Antibody Fv variants against bacterial glycerol-3-phosphate cytidylyltransferase

A leucine on a surface helix was the landmark of this site on bacterial glycerol-3-phosphate cytidylyltransferase. It shared a hydrophobic patch with a phenylalanine and a tryptophan, bordered by acidic residues and lysines.

Target sequence: MKKVITYGTFDLLHWGHIRLLERAKQLGSHLTVAISTDEFNCLKNKKSYHSYENRKYILEALKYVDEVIPENNWEQKIKDIKAKNIDIFVMGDDWKGKFDFLSNECQVIYLDRTEGISTSKIKEDLMS

Starting Fv: VH: EVTLKESGPALVKPTQTLTLTCTFSGFSLSTVGMALGWIRQPPGKALEWLANIYANDKKRYNPSLKNRLTISKDTSKNQVVLTMTNMDPVDTATYYCARITMRGLDVWGQGTMVTVSS VL: DIQMTQSPSSLSASVGDRVTITCLASEDIYDSLAWYQQKPGKAPKLLIYAADILQSGVPSRFSGSGSGTDYTLTISSLQPEDFATYYCQQYLKSPWTFGGGTKVEIK

Here is the predicted structure of the unmutated complex.
């Protein structure tokens, strides 16, 4: 019974996001998704199309997602891992290495991106 | 060293528009992760948040003030301006500007007292 | 809007006492909570951010704790210079809101 957490903005969900969340859920029995608040995004100079509340609403509709929490400060990851007894911390491999400092707290896994390859293969198959 | 200083009129008549300027140094509002906010405090009362302006020019306003507030910045002058319309005696307060980072309101100006009276 | 209820509104204590101040949020604020100290005639000063992280230059006798809706500021050994009013503030969502303040008087 392993608890999994992942972080991101998850704006304008597409198949790649869904695949990541599915694979993250498969690593355990409970998936928490932390998403950046609108205020935190403003400070990070990040833009999102959907508000925090709308992104939360959409994510909570997914069968792979058990809980959605806000990401609202820099030091939150260690606190979240401890407070929720997280066993596995997961990110996409664009972040490879960047969160290895969490390995003292839990297992850190970076998941390969396969969306581009799958989309390209579908397009290729349709063109043949 | 980071400093902020508020300037504007000490006395305003009811219905007039208040214009306050925050002049700051030691940081730039062009820097990601930096923002500036306005907070007021009526004499003997609690602090009340008014508005924020972010490096990317995004703005947030206290909705309780019913669109009376306008915030803008001039990054070339290191200034932020707050305008508050239709002043009333209940708006008598000390007005502060403060730097916003991921640590909250981490550096405050000394404040400027604004009295609204006939 | 997230309401912040701070208690007590005032207290008196002796030098050396342990002082605790509580702040209750009307909903979970996920540790997006700051504590400020304000001395008479002065601007507020940030003491603690993210519920329990001490701002640089703040004496170690100050500490923050809590989670969810319940947060606490503790002064482990009250000093004469700690005479002030203390405010909690949430910055999870707009509008940002402050507690009503706690006035600490030194006997």
């Amino acid at each position: 019974m392993k608890k999994v957490i992942t972080y991101g903005t998850f704006d304008l969900l597409h198949w790649g996001h869904i695949r990541l969340l599915e694979r993250a859920k498969q690593l355990g029995s409970h998936l928490t998704v932390a998403i950046s608040t609108d205020e935190f995004n403003c400070l990070k100079n990040k833009k999102s199309y959907h508000s925090y509340e709308n992104r939360k609403y959409i994510l909570e509709a997914l069968k792979y997602v058990d809980e959605v929490i806000p990401e609202n400060n820099w030091e939150q990851k260690i606190k979240d891992i401890k407070a929720k007894n997280i066993d596995i911390f997961v990110m996409g491999d664009d972040w490879k290495g960047k969160f290895d400092f969490l390995s003292n707290e839990c297992q850190v896994i970076y998941l390969d991106r396969t969306e581009g390859i799958s989309t390209s293969k579908i397009k290729e198959d349709l063109m043949s | 060293e980071v400093t902020l200083k508020e300037s504007g009129p000490a006395l305003v008549k009811p219905t007039q528009t208040l214009t306050l300027t925050c002049t700051f140094s030691g940081f730039s509002l062009s820097t990601v992760g930096m923002a500036l906010g306005w907070i007021r405090q009526p004499p003997g009362k609690a602090l009340e948040w008014l508005a924020n302006i972010y490096a990317n020019d995004k703005k947030r306003y206290n909705p309780s003030l019913k669109n009376r507030l306008t915030i803008s910045k001039d990054t070339s002058k290191n200034q932020v301006v707050l305008t508050m319309t239709n002043m009333d005696p209940v708006d008598t307060a000390t007005y502060y500007c403060a730097r916003i980072t991921m640590r909250g309101l981490d550096v405050w100006g000394q404040g400027t007292m604004v009295t609204v009276s006939s | 809007d997230i309401q912040m209820t701070q208690s007590p509104s005032s207290l008196s204590a002796s030098v050396g006492d342990r002082v605790t101040i509580t702040c209750l949020a009307s909903e979970d604020i996920y540790d997006s909570l700051a504590w400020y100290q304000q001395k008479p005639g002065k601007a507020p000063k940030l003491l603690i951010y993210a519920a329990d992280i001490l701002q640089s230059g703040v004496p170690s006798r100050f500490s923050g704790s809590g989670s969810g809706t319940d947060y606490t500021l503790t002064i482990s050994s009250l000093q004469p210079e700690d005479f002030a009013t203390y405010y909690c503030q949430q910055y999870l969502k707009s509008p940002w809101t402050f507690g009503g303040g706690t006035k600490v008087e030194i006997k």

All structures and outcomes here were computed, and none was confirmed by experiment. Binder residues are marked heavy-chain or light-chain and numbered sequentially along each chain, not by an antibody scheme. The baseline means the best design at the time of each trial.

Trial 1. Light-chain Tyr49→Lys changed a framework residue that grazed target Glu75. The mutation was predicted to weaken binding. The complex could not be modelled reliably, so it was unclear why a positive charge near a glutamate did not help.

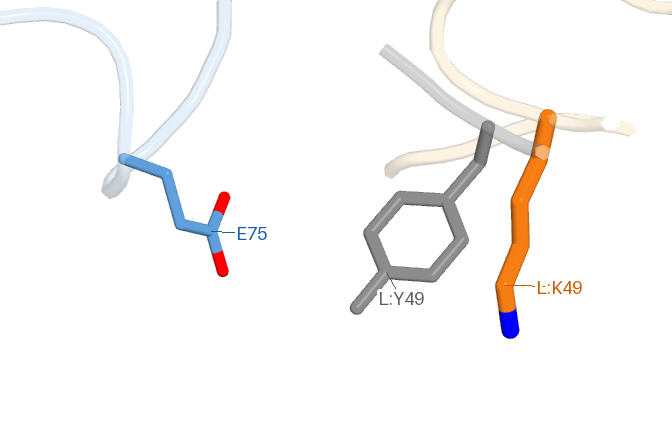
Light-chain Tyr49→Lys near target Glu75, with the old side chain gray, the new one orange and target residues blue. These views use one predicted model apiece and draw its polar contacts as dashes; only those that persist from model to model count as bonds in the text.

Trial 2. Heavy-chain Gly33→Leu + light-chain Ser32→Leu replaced a glycine that hydrogen-bonded backbone to backbone with target Leu43 and a serine that hydrogen-bonded to target Asn72. This binder fell far below the baseline in predicted binding and had no dependable placement. Either site may have lacked room for leucine, but the two effects could not be separated.

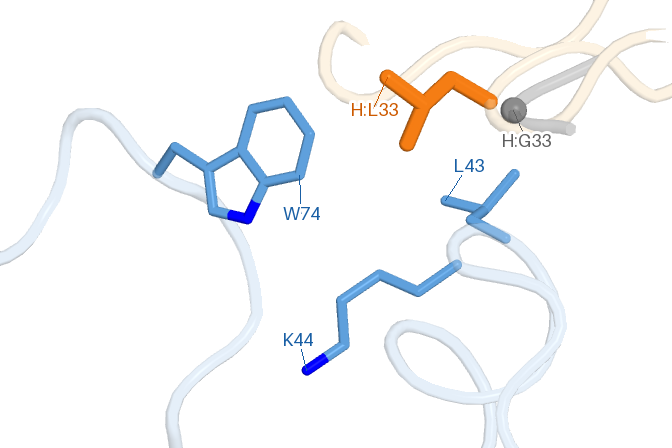
Heavy-chain Gly33→Leu with target Leu43, Lys44 and Trp74.

Trial 3. Heavy-chain Gly33→Met + Thr101→Leu altered the same glycine and a threonine that brushed target Leu43. Set against the baseline, the variant was a far weaker predicted binder, with unresolved contacts. A side chain at heavy-chain position 33 may hold the two backbones apart, although that position was never changed alone.

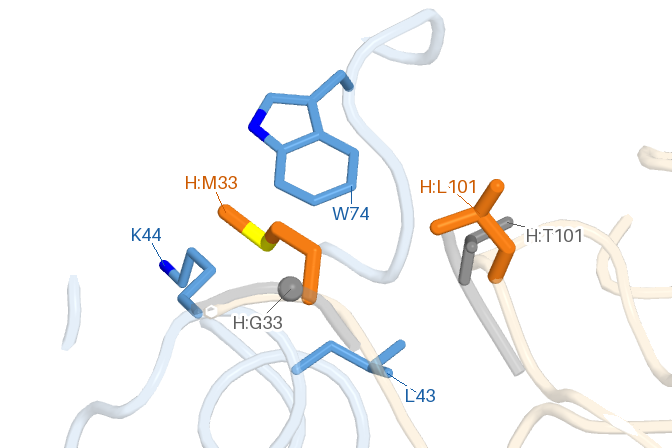
Heavy-chain Gly33→Met + Thr101→Leu with target Leu43, Lys44 and Trp74.

Trial 4. Heavy-chain Tyr54→Asp + Arg60→Asn removed a ring lying against target Cys42 and Leu43, along with a salt bridge to target Glu39. Afterward, the binder was expected to bind far more loosely. No trustworthy arrangement emerged. Lost packing and a more negative charge near target Glu39 could both have contributed.

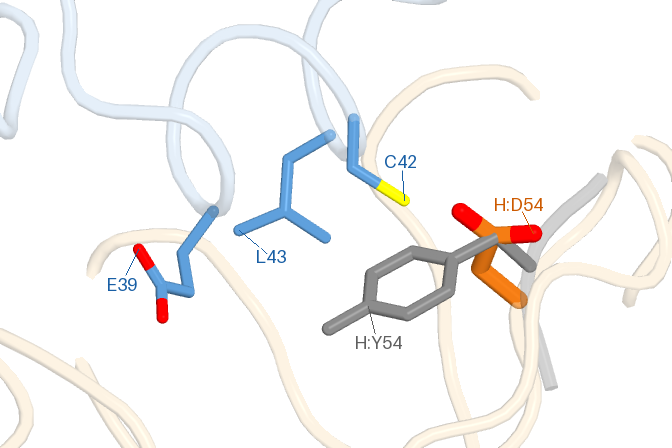
Heavy-chain Tyr54→Asp with target Glu39, Cys42 and Leu43.

Trial 5. Heavy-chain Val32→Phe enlarged a CDR-H1 residue that rested against target Lys44 and Asn45. It weakened predicted binding. The ring's position remained uncertain, but it may have been too bulky for a space that suited valine.

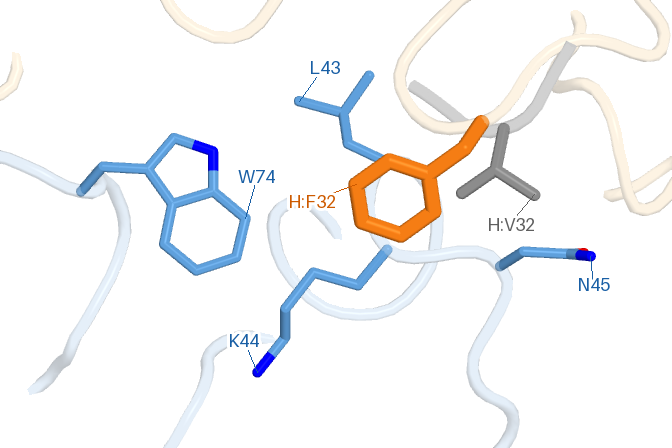
Heavy-chain Val32→Phe with target Leu43, Lys44, Asn45 and Trp74.

Trial 6. Heavy-chain Tyr54→Trp exchanged the CDR-H2 ring covering target Cys42 and Leu43 for a larger one. This binder was computed to underperform the baseline by a wide margin, and it could not be placed with confidence. Aromatic character alone was apparently insufficient, so tyrosine's size or hydroxyl probably mattered.

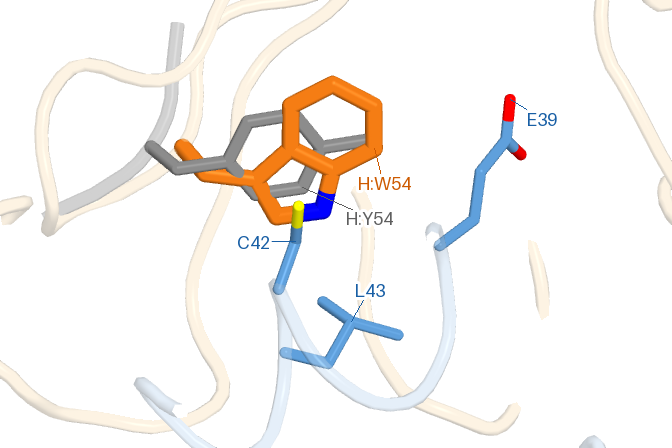
Heavy-chain Tyr54→Trp with target Glu39, Cys42 and Leu43.

Trial 7. Light-chain Ser94→Glu changed a CDR-L3 residue in faint contact with target Glu39. Relative to the baseline, the variant was modelled as a much weaker binder. Repulsion between the carboxylates was a plausible cause, though there was no reliable structure to check.

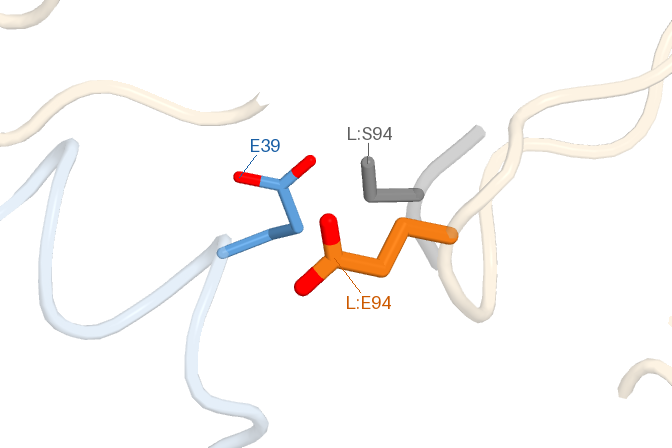
Light-chain Ser94→Glu with target Glu39.

Trial 8. Light-chain Leu92→Asn replaced a side chain nestled against target Pro70 and Asn72. After the mutation, much looser binding was predicted, with no settled geometry. Asparagine is close to leucine in size but polar, and probably made a poor partner for the nonpolar proline ring.

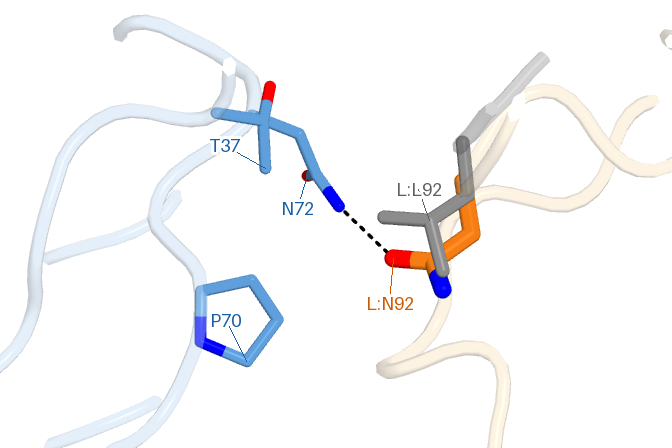
Light-chain Leu92→Asn with target Thr37, Pro70 and Asn72.

Trial 9. Heavy-chain Val32→Pro substituted the valine beside target Lys44 and Asn45. It reduced computed binding and left the new contacts uncertain. Proline restricts the backbone and may have distorted the loop next to heavy-chain Gly33.

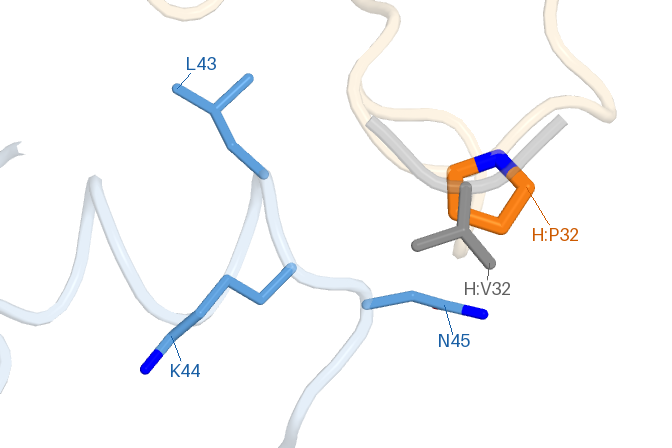
Heavy-chain Val32→Pro with target Leu43, Lys44 and Asn45.

Trial 10. Light-chain Asp52→Tyr replaced a CDR-L2 residue salt-bridged to target Lys79. This binder roughly matched the baseline in predicted binding, and the mutation was not kept. Tyrosine lay against the lysine, which lost its backbone hydrogen bond with light-chain Ala50. The new packing may have offset the lost polar contacts.

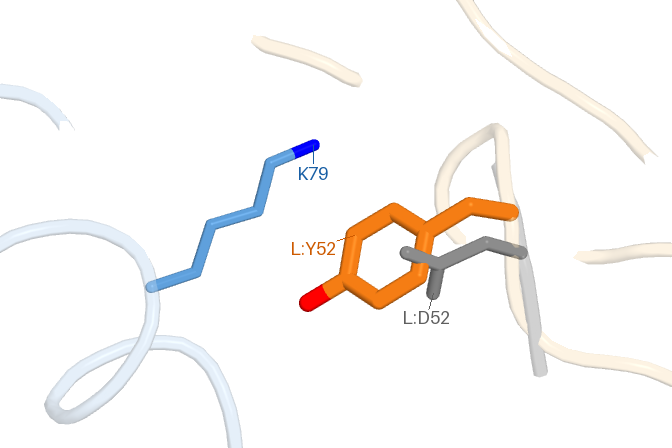
Light-chain Asp52→Tyr with target Lys79.

Trial 11. Heavy-chain Asn56→Ile changed a CDR-H2 residue that touched and hydrogen-bonded to target Asn45. The variant was a stronger predicted binder than the baseline and replaced it. Isoleucine gave up the hydrogen bond but leaned on both target Asn45 and Lys47. An exposed hydrogen bond competes with water, so covering the lysine's hydrocarbon stem may have been worth more.

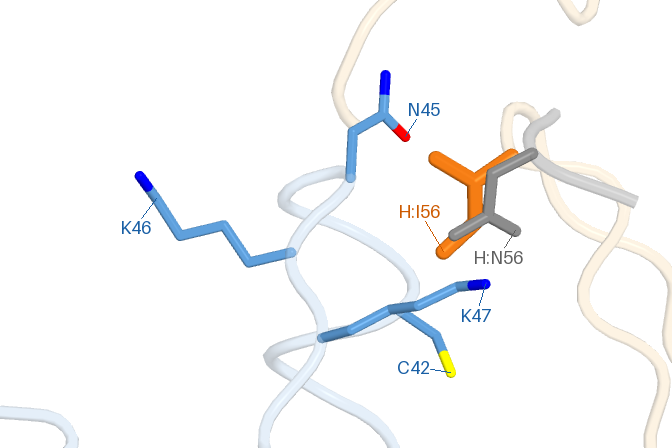
Heavy-chain Asn56→Ile with target Cys42, Asn45, Lys46 and Lys47.

Trial 12. Light-chain Ser32→Glu replaced the CDR-L1 hydrogen-bond partner of target Asn72. With this change, the binder was expected to hold far more loosely, and no credible complex resulted. The position probably needed a small side chain, which would also fit trial 2.

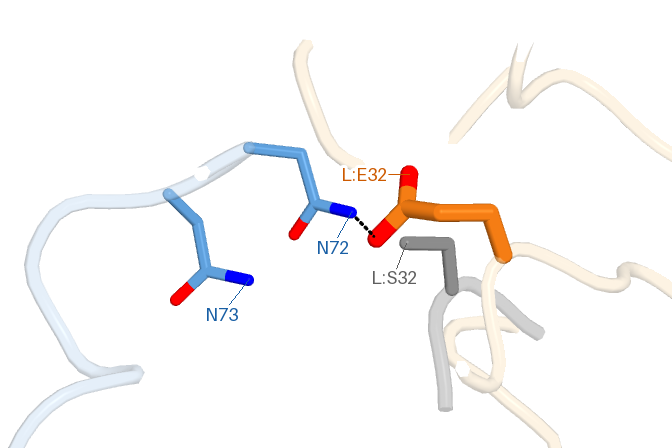
Light-chain Ser32→Glu with target Asn72 and Asn73.

Trial 13. Light-chain Tyr91→Arg altered a CDR-L3 residue with no consistent target contact. It improved predicted binding and was carried forward. Arginine formed a salt bridge with target Glu39, against which heavy-chain Tyr54 and light-chain Trp96 now also packed. The bridge from light-chain Lys93 to target Glu53, seen in the starting design, reappeared. Positive charge likely suited this acidic edge of the site.

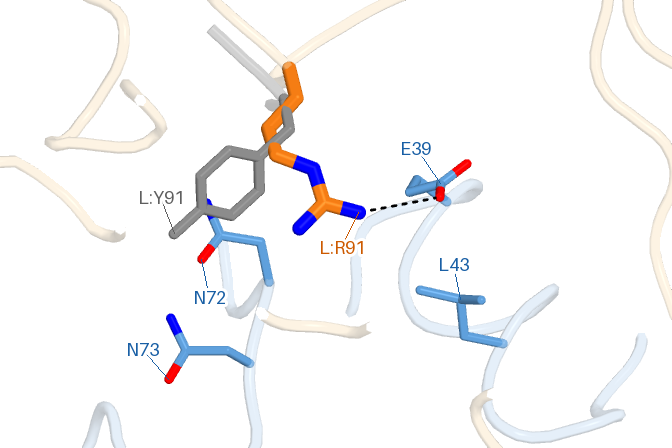
Light-chain Tyr91→Arg with target Glu39, Leu43, Asn72 and Asn73.

Trial 14. Heavy-chain Thr31→Ala trimmed a CDR-H1 residue that made no lasting contact with the target. This binder was computed to be about level with the baseline, which stayed unchanged. Alanine did not engage the target either, presumably explaining the indifference.

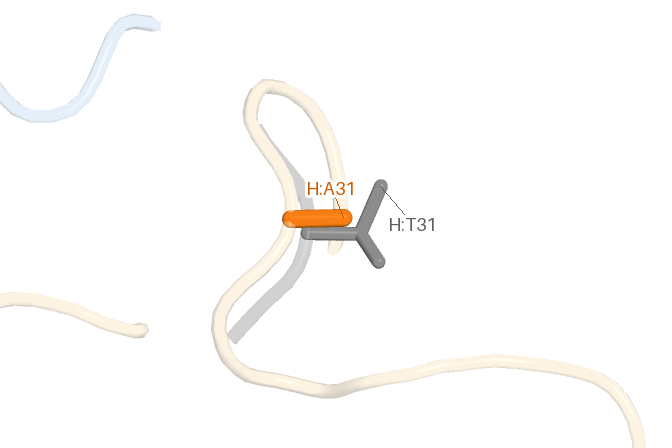
Heavy-chain Thr31→Ala, with no target residue near enough to draw.

Trial 15. Heavy-chain Arg60→Lys changed a residue that by now only skimmed target Asp38, Glu39 and Cys42. Set against the baseline, the variant was a roughly equivalent predicted binder and was not adopted. Lysine just reached target Asp38, and keeping the charge was probably enough at so marginal a contact.

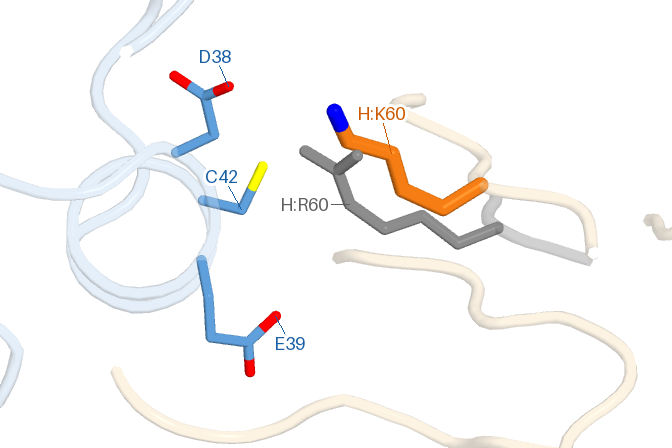
Heavy-chain Arg60→Lys with target Asp38, Glu39 and Cys42.

Trial 16. Heavy-chain Arg60→Lys + Met102→Phe combined that exchange with one at a CDR-H3 methionine lying across target Phe40, Leu43, Asn73 and Trp74. Afterward, tighter binding was predicted, and both mutations entered the baseline. Phenylalanine contacted target Phe40, Leu43, Lys44 and Trp74, while lysine only grazed target Asp38 and Glu39. Heavy-chain Val32 regained contact with target Asn45, and light-chain Ile53 met target Glu75. Because the lysine alone had been neutral, the gain likely came from a rigid ring fitting the hydrophobic patch.

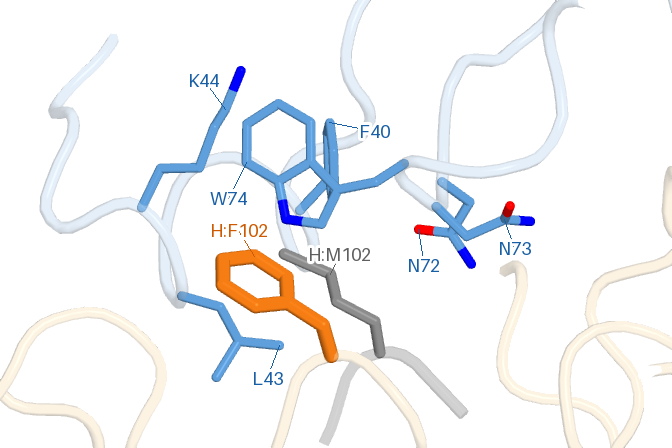
Heavy-chain Met102→Phe with target residues including Phe40, Leu43, Lys44 and Trp74.

Trial 17. Heavy-chain Phe102→Met + light-chain Lys93→Arg took that ring off the patch and replaced the lysine bridged to target Glu53. The pair weakened predicted binding and was dropped. Methionine resumed its earlier contacts, and arginine scarcely reached target Glu53. Heavy-chain Val32 lost its contact with target Asn45, as did light-chain Ile53 with target Glu75. Losing the ring probably hurt, but so might losing the salt bridge.

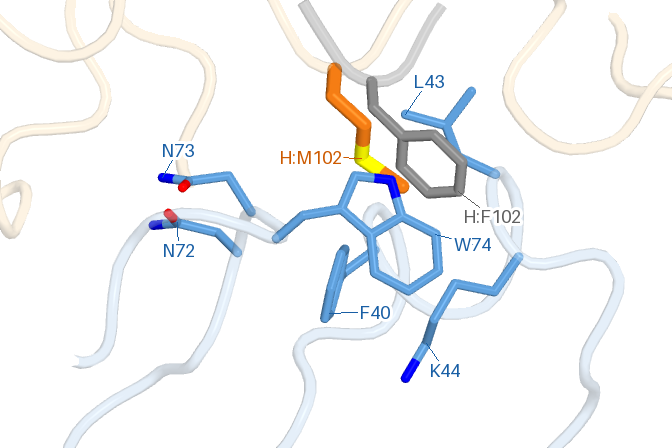
Heavy-chain Phe102→Met with target residues including Phe40, Leu43, Asn73 and Trp74.

The best design came from trial 16 and carried heavy-chain Asn56→Ile + Arg60→Lys + Met102→Phe with light-chain Tyr91→Arg. It was predicted to bind far better than the start, with a confidently modelled interface.

Final Fv: VH: EVTLKESGPALVKPTQTLTLTCTFSGFSLSTVGMALGWIRQPPGKALEWLANIYAIDKKKYNPSLKNRLTISKDTSKNQVVLTMTNMDPVDTATYYCARITFRGLDVWGQGTMVTVSS VL: DIQMTQSPSSLSASVGDRVTITCLASEDIYDSLAWYQQKPGKAPKLLIYAADILQSGVPSRFSGSGSGTDYTLTISSLQPEDFATYYCQQRLKSPWTFGGGTKVEIK

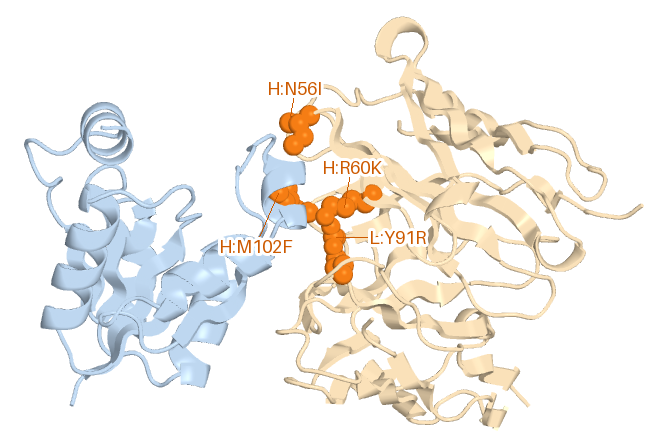
The whole final complex, with the target pale blue, the binder pale orange and side chains that differ from the start as orange spheres.

For this target, the predictions favored close packing around its Leu43. On the heavy chain, that meant Phe102 on the hydrophobic patch, Tyr54 over target Cys42, Ile56 against target Asn45 and Lys47, a compact Val32 and probably Gly33 for the backbone hydrogen bond.

On the light chain, they favored a small Ser32 at target Asn72, a nonpolar Leu92 on target Pro70 and a positive Arg91. That arginine bridged to target Glu39 when introduced but showed a backbone hydrogen bond with target Asn72 in the final model, so its exact role was uncertain. Light-chain Lys93 paired with target Glu53, and light-chain Asp31 and Asp52 with target Lys79, although tyrosine could stand in for the latter aspartate.

The predictions argued against acidic residues near target Glu39, extra bulk at heavy-chain positions 32, 33 and 54 or light-chain position 32, proline at heavy-chain position 32, lysine at light-chain position 49, and a polar replacement for light-chain Leu92.